Client: My target is a PilZ domain-containing protein from Chromatiales, with a tryptophan on one strand of the site. Its sequence is: MHKRAYDRFSPPSTMEVVDKLSGSTLGVLINISKAGFMMLSEGNCPEAGDIHQVQLIDPDSGEPDVSVGATCLWNDEANARHSYWSGFQIIDISPEDQAKLDNYLQLLERSPQGNL

My starting minibinder is: SEEEREFREDRRRLLEALRRAKETGDEEALEREIRSREFSYLVVAALLYPRRFGPVGERIRRAVLRLVEPGEPPSPEERKEAVEELREALEELQ

Backbone model:
């Protein structure tokens, strides 16, 4: 099995992946690293190679709120009912959003629940 | 609705499976059942809509995620911890 270049962390509360252009929620964030993230979606399956401008956000608190450009690397059928796992590589991030992402990852790393 | 009915059936069957795993100690067999779509309505609800489970919902989500997440499988110890957490959280939900 291929080892990841960066540790992945699961958010302690539900985070959403929102398409910035449409405002529609694409799915829920499952795990995240410095280089990418995994999403679970229902209804629509992202296609490998597609590029999305997305907002990663906790819908209740509004924080963190991180904007990235990401490309879908893979998808796979999930456990039922038109649901899909999908993996994304972060390919574009502003310095401001990079700082937000780095800070968020440090907070998750300090949590016993955050490193899977 | 049909989804609510399937969810309740999944929950009932999973509790039976958790009790069986507690008696036998076979968490690997339980993991295989959970990964196989046997409890698909519950699994998807836990991962997408944890608030439906009230205060224990994020505990259920984390435990389910550890057992079904694609990629590197859990170690035997991680599996045992996730199965124990899932059993405890679902029992508290009742």
């Amino acid at each position: 099995m291929h080892k990841r270049a960066y540790d992945r962390f699961s958010p302690p509360s539900t985070m959403e992946v929102v398409d910035k252009l449409s405002g529609s929620t694409l799915g829920v964030l499952i795990n995240i690293s410095k280089a990418g993230f995994m999403m679970l979606s229902e209804g629509n399956c992202p296609e490998a190679g597609d590029i999305h401008q997305v907002q990663l956000i906790d819908p209740d608190s509004g924080e963190p709120d991180v904007s990235v450009g990401a490309t879908c690397l893979w998808n796979d059928e999930a456990n039922a009912r038109h649901s899909y796992w999908s993996g994304f590589q972060i390919i574009d991030i502003s310095p401001e959003d990079q700082a937000k992402l780095d800070n968020y990852l440090q907070l998750l790393e300090r949590s016993p629940q955050g490193n899977l | 609705s049909e989804e609510e009915r399937e969810f309740r059936e999944d929950r009932r069957r999973l509790l039976e499976a958790l009790r069986r795993a507690k008696e036998t100690g076979d968490e690997e067999a339980l993991e295989r059942e959970i990964r196989s779509r046997e409890f698909s309505y519950l699994v998807v609800a836990a991962l997408l809509y944890p608030r439906r489970f009230g205060p224990v919902g994020e505990r259920i989500r984390r435990a389910v995620l550890r057992l079904v997440e694609p990629g590197e499988p859990p170690s035997p110890e991680e599996r045992k911890e996730a199965v124990e957490e899932l059993r405890e959280a679902l029992e508290e939900l009742q």

Consultant: That tryptophan is the target's W85. Nearby strands carry the hydrophobic V28, I30, M38 and L40, with loops around S13 and N79 flanking them. Every structure and binding change here is computed, not measured. Each candidate is built on the best design so far and compared with it.

Client: What's Y41→D + V68→I likely to do to binding?

Consultant: Likely diminish it. The binder's Y41 rests against the target's R81, and its V68 against W85. One mutation swaps a ring for a short acid and the other adds bulk, but no reliable pose emerges to show which matters.

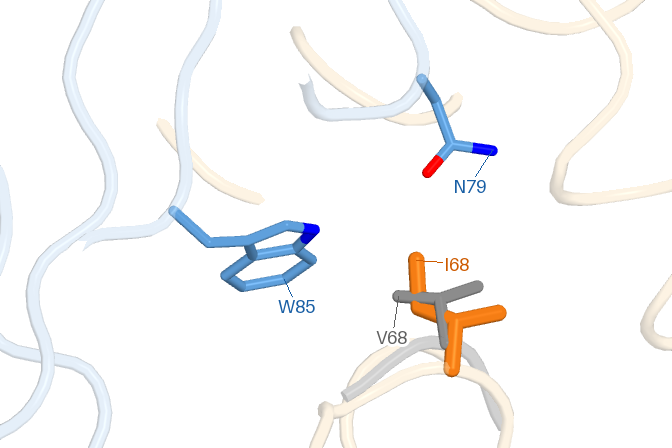
V68→I near the target's N79 and W85, with the old side chain gray, the new one orange and target residues blue. In every panel, a dashed line is a polar contact in that particular model; a bond that most other predictions lack is treated as absent in the text.

Client: I'm worried R37→E might wreck binding. Should I be?

Consultant: No, it seems to leave predicted binding alone. The binder's R37 forms a salt bridge with the target's E77 and a hydrogen bond to the A78 backbone. Glutamate only grazes the target's N79, A80 and R81, so those bonds appear dispensable here.

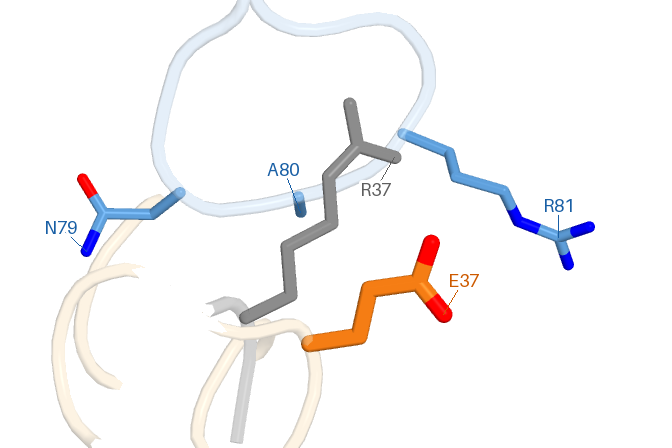
R37→E near the target's N79, A80 and R81, with the old binder laid onto the new pose.

Client: What does E69→H do to affinity for the target?

Consultant: Nothing meaningful; predicted affinity holds steady. Histidine keeps glutamate's hydrogen bond to the target's N31, which may be why, and adds contact with M38. Elsewhere, the binder's Y41 leaves the target's R81. We keep the starting design.

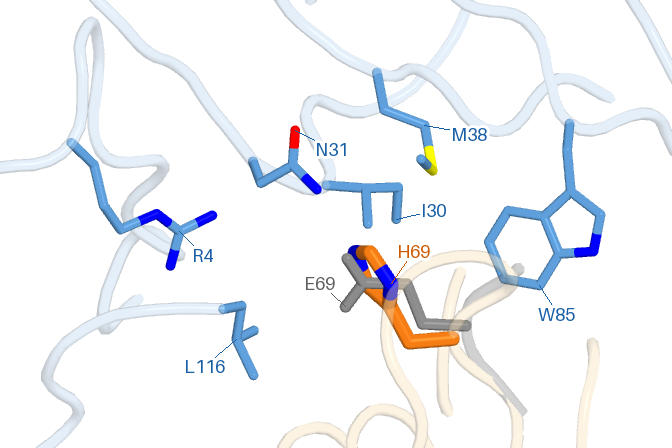
E69→H amid the target's R4, I30, N31, M38, W85 and L116.

Client: What's L42→F + A45→S likely to do?

Consultant: Likely enhance binding, making this the best design so far. Both positions lie in the binder's third helix, and neither touches the target consistently, before or after. The contacts don't explain the gain, and I can't credit either mutation alone.

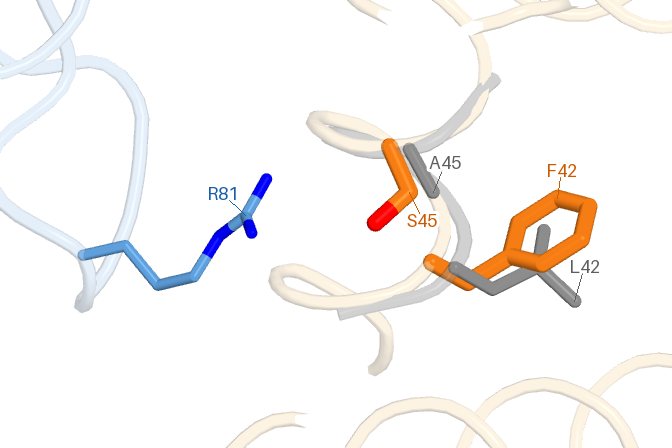
A45→S and L42→F, with the target's R81.

Client: Should I worry about combining R37→E + E69→H?

Consultant: Yes, binding is predicted to worsen. Binder position 37 trades its salt bridge with the target's E77 for one with R81. Position 69 loses the target's I30 and N31 and merely brushes W85. Each mutation is tolerated alone in the starting design, so the combination or the changed background may be responsible.

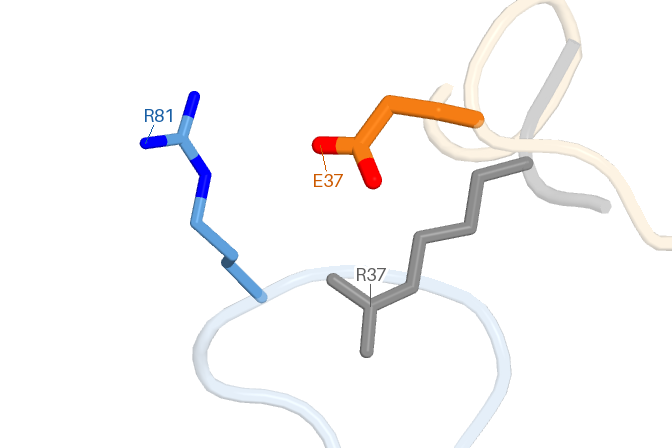
R37→E beside the target's R81, with the old binder laid onto the new pose.

Client: What does S40→G do to affinity?

Consultant: Raises it, by prediction, so we carry it forward. This position in the binder's third helix only skims the target's N79 and A80, as serine or glycine. Removing the side chain may let the helix settle better against that loop. Elsewhere, the binder's R61 gains contact with the target's S13.

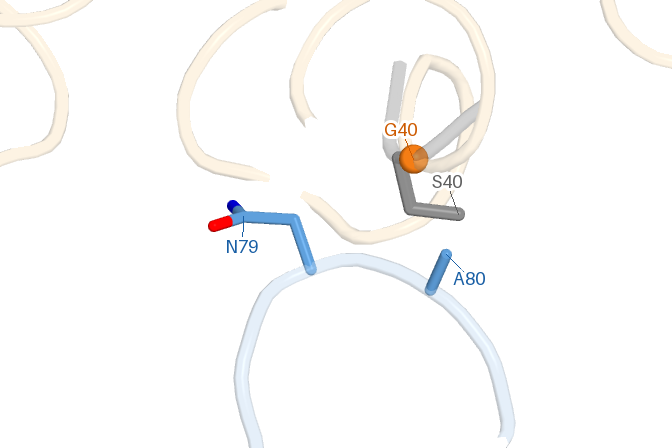
S40→G beside the target's N79 and A80.

Client: What's R37→E likely to do in this design?

Consultant: Likely nothing. The bonds to the target's E77 and A78 disappear, leaving a faint touch on N79. Even a salt bridge can apparently contribute little, perhaps because water competes for the charges. Arginine stays.

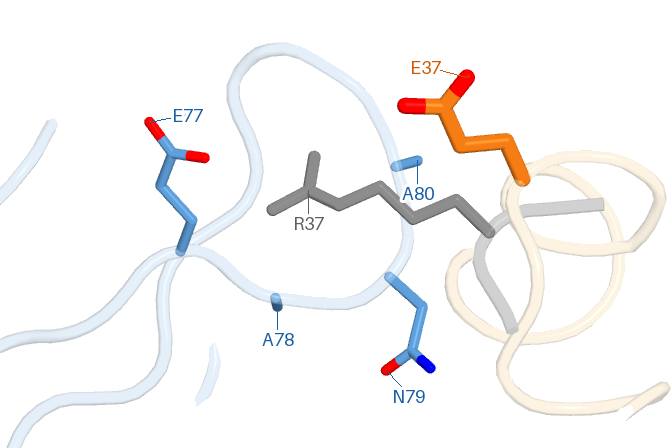
R37→E near the target's E77, A78, N79 and A80.

Client: Could L47→Q wreck binding?

Consultant: Yes, binding is predicted to worsen sharply. The binder's L47, in the third helix, nestles against the target's L40 and W85. With glutamine there is no dependable pose. Presumably a polar amide is costly to bury against that hydrophobic surface.

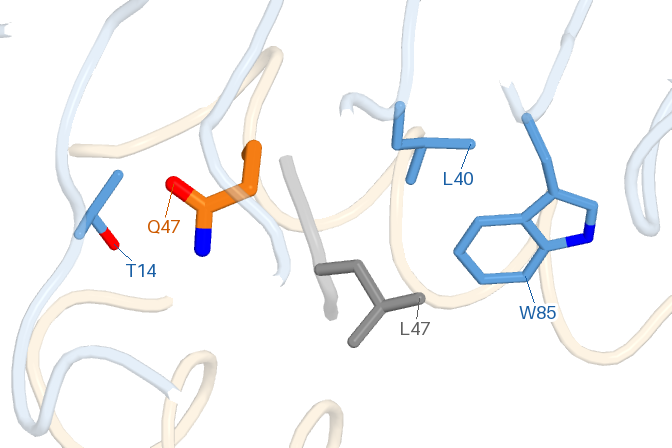
L47→Q near the target's T14, L40 and W85, with the variant laid onto the earlier design's pose.

Client: What does G40→F + Y41→E do to affinity?

Consultant: Lowers it greatly in the prediction. Phenylalanine presses against the target's N79, while glutamate keeps tyrosine's contact with A80. The binder's V43 and V44 lose N79, and its R37 loses the bridge to E77. The ring may prop the helix away, though this pair can't isolate the cause.

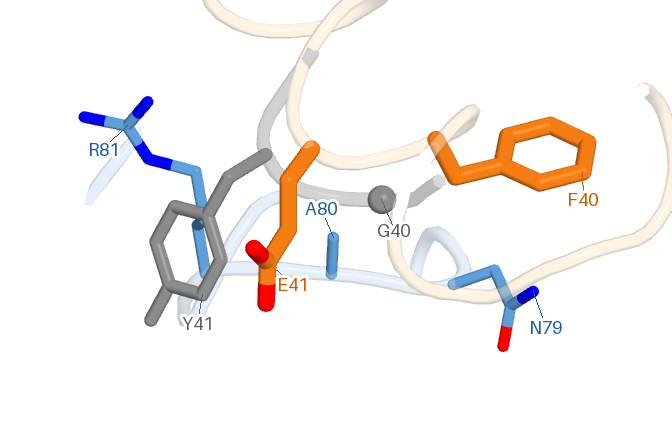
Y41→E and G40→F beside the target's N79, A80 and R81.

Client: What's G40→L likely to do on its own?

Consultant: Likely diminish binding severely. Leucine reaches the target's N79, which glycine scarcely meets, but the pose shifts and the binder's R37, V43 and V44 suffer the same losses. Bulk here appears sufficient to dislodge the neighbors, so a new contact can cost more than it brings.

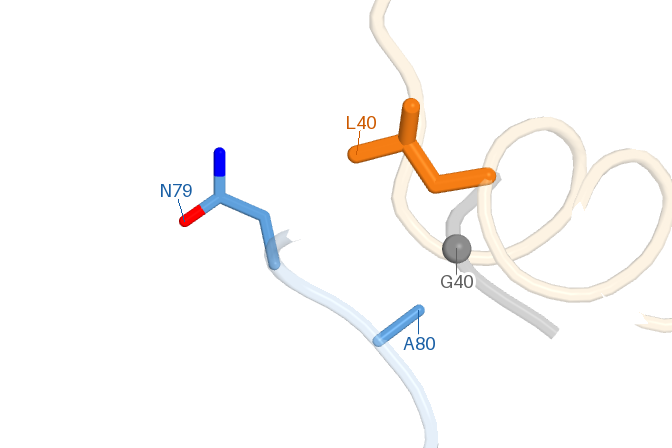
G40→L against the target's N79 and A80.

Client: I'm worried about E58→G + R61→P. Should I be?

Consultant: Yes, expect much weaker binding. From the binder's fourth helix, E58 hydrogen-bonds to the target's T14, R61 bonds to the backbone of P11 and P12, and both lean on S13. Neither replacement holds that loop, and both tend to destabilize helices. The binder shifts, gaining contacts with the target's I30, M38 and W85 but losing others at E77 and N79.

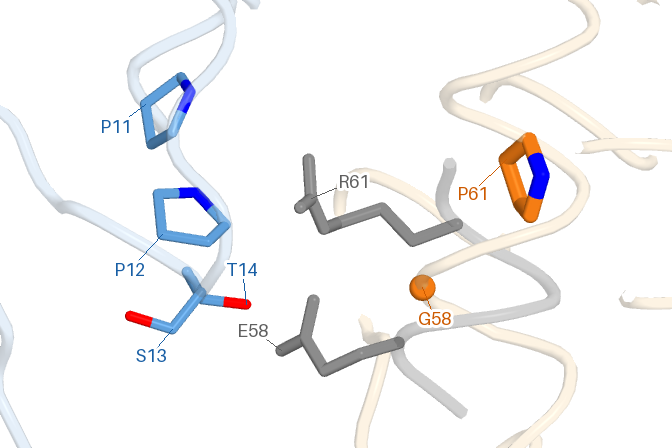
R61→P and E58→G beside the target's P11, P12, S13 and T14.

Client: What does R61→W do to affinity?

Consultant: Lowers predicted affinity steeply, leaving no trustworthy pose. Arginine is long and flexible, with several hydrogen-bond donors suited to the backbone carbonyls of the target's P11 and P12. A rigid tryptophan ring probably can't reproduce that arrangement.

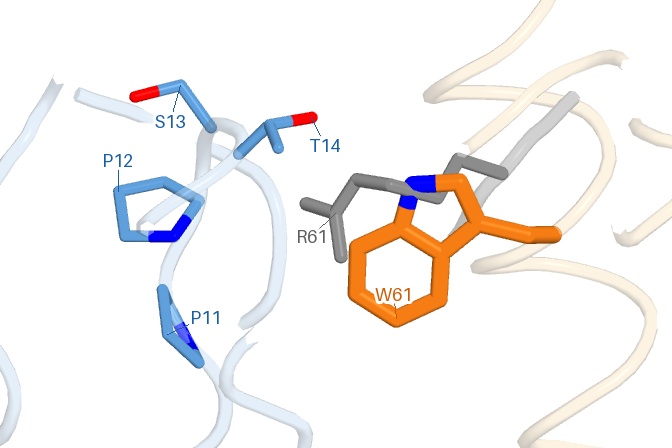
R61→W near the target's P11, P12, S13 and T14, with the variant laid onto the earlier design's pose.

Client: What's E33→R likely to do to binding?

Consultant: Likely enhance it, and this becomes the best design so far. Neither residue at this position in the binder's second helix makes lasting contact with the target. Nearby, the binder's S36 gains a backbone hydrogen bond to the target's N79, and its R37 settles against E77. The charge reversal may act indirectly, by adjusting the binder's loop or improving attraction to acidic target residues.

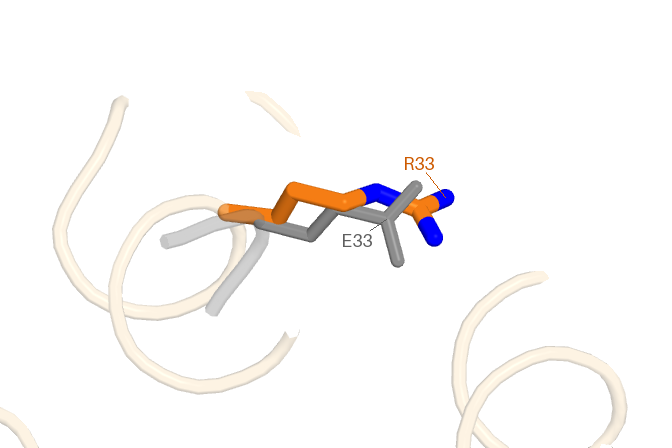
E33→R, with no target residue close enough to be drawn.

Client: Should I worry about P70→M?

Consultant: Yes, binding is predicted to suffer badly. The binder's P70, in a loop, sits against the target's M38 and W85; methionine keeps only M38. The pose moves, and despite new contacts elsewhere, the binder's R35 and S36 lose their bonds to the target's N79. Proline probably supplies both a stiff loop and a compact ring that fits against tryptophan.

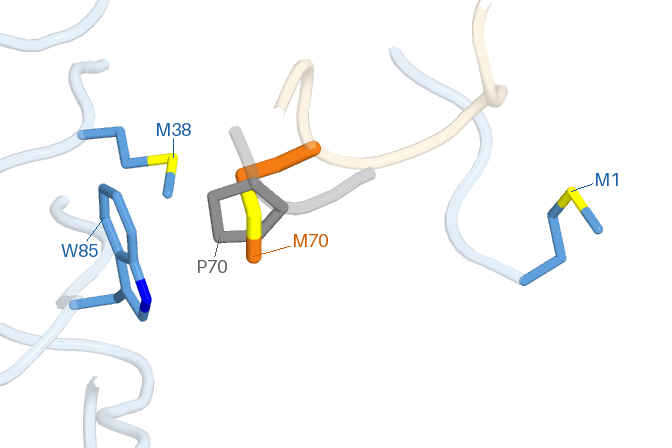
P70→M near the target's M1, M38 and W85.

Client: What does R61→Y do to affinity?

Consultant: Lowers it substantially, as modelled. Tyrosine hydrogen-bonds to the backbone of the target's L29, abandoning P11, P12 and S13. Together with the proline and tryptophan candidates, this suggests that holding that loop is what matters at binder position 61.

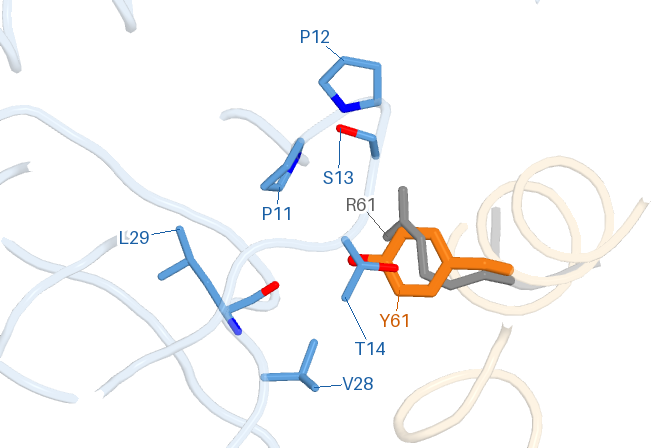
R61→Y among the target's P11, P12, S13, T14, V28 and L29.

Client: What's R35→Y likely to do?

Consultant: Likely diminish binding markedly. The binder's R35, in the second helix, makes a backbone hydrogen bond to the target's N79. Tyrosine hardly reaches N79, and the neighboring S36 loses its bond too. The side chain may help position this stretch of backbone, though the contacts don't show how.

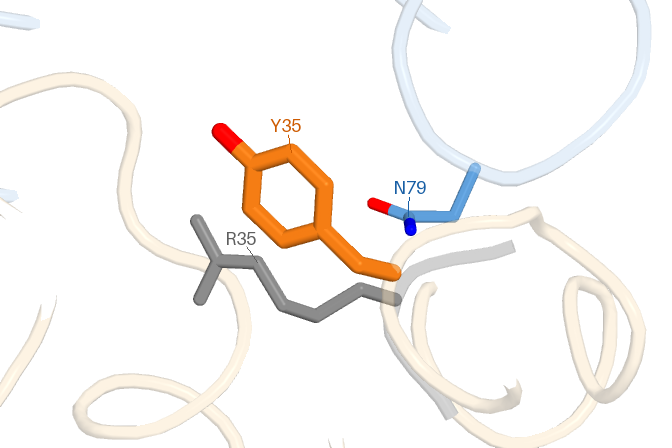
R35→Y near the target's N79.

Client: Might Y49→L + E69→L wreck binding?

Consultant: Yes, a large drop is predicted. These binder loop residues hydrogen-bond to the target, Y49 to E42 and E69 to N31, and leucine's side chain can do neither. L49 loses steady contact, while L69 moves from the target's I30 to M38. The binder's V68 picks up N79, but its R35 and S36 lose their bonds there. I can't divide the blame between the mutations.

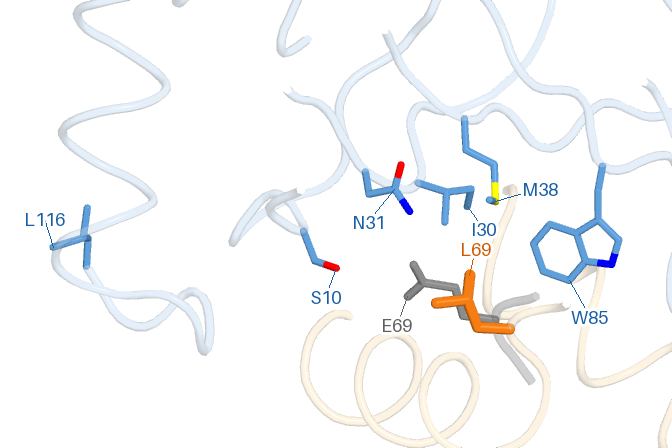
E69→L amid the target's S10, I30, N31, M38, W85 and L116.

Client: Which design comes out best overall?

Consultant: The one carrying E33→R + S40→G + L42→F + A45→S. It has a confidently modelled interface and is predicted to bind far better than the start, although none of its mutations makes a firm target contact itself. Its sequence is: SEEEREFREDRRRLLEALRRAKETGDEEALERRIRSREFGYFVVSALLYPRRFGPVGERIRRAVLRLVEPGEPPSPEERKEAVEELREALEELQ

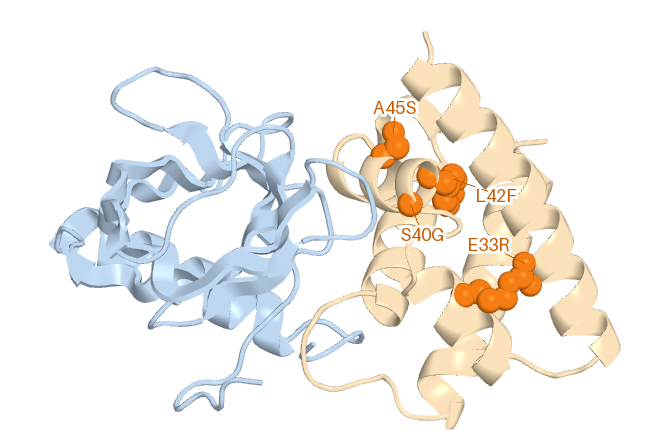
The final complex, with the target pale blue, the binder pale orange and side chains that differ from the start as orange spheres.

Client: So what does this target want from a binder?

Consultant: The predictions favor a hydrophobic center with polar anchors around it. The binder's L47 and P70 cover the target's L40, M38 and W85, and both seem hard to replace. Its L48, L65 and V68 extend that cover, though no single mutation tests them.

The target's loop from P11 to T14 favors hydrogen-bonding side chains, especially arginine at binder position 61, accompanied by E58 and R62. Its N79 loop favors a close approach: glycine at binder position 40, compact valines at 43 and 44, and backbone bonds from R35 and S36. Binder positions 49 and 69 are best left able to hydrogen-bond to the target's E42 and N31, while the salt bridge from binder position 37 looks optional on its own.

In the binder, the predictions argue against bulk at 40, a polar amide at 47, aromatic rings at 35 or 61, and giving up the proline at 70.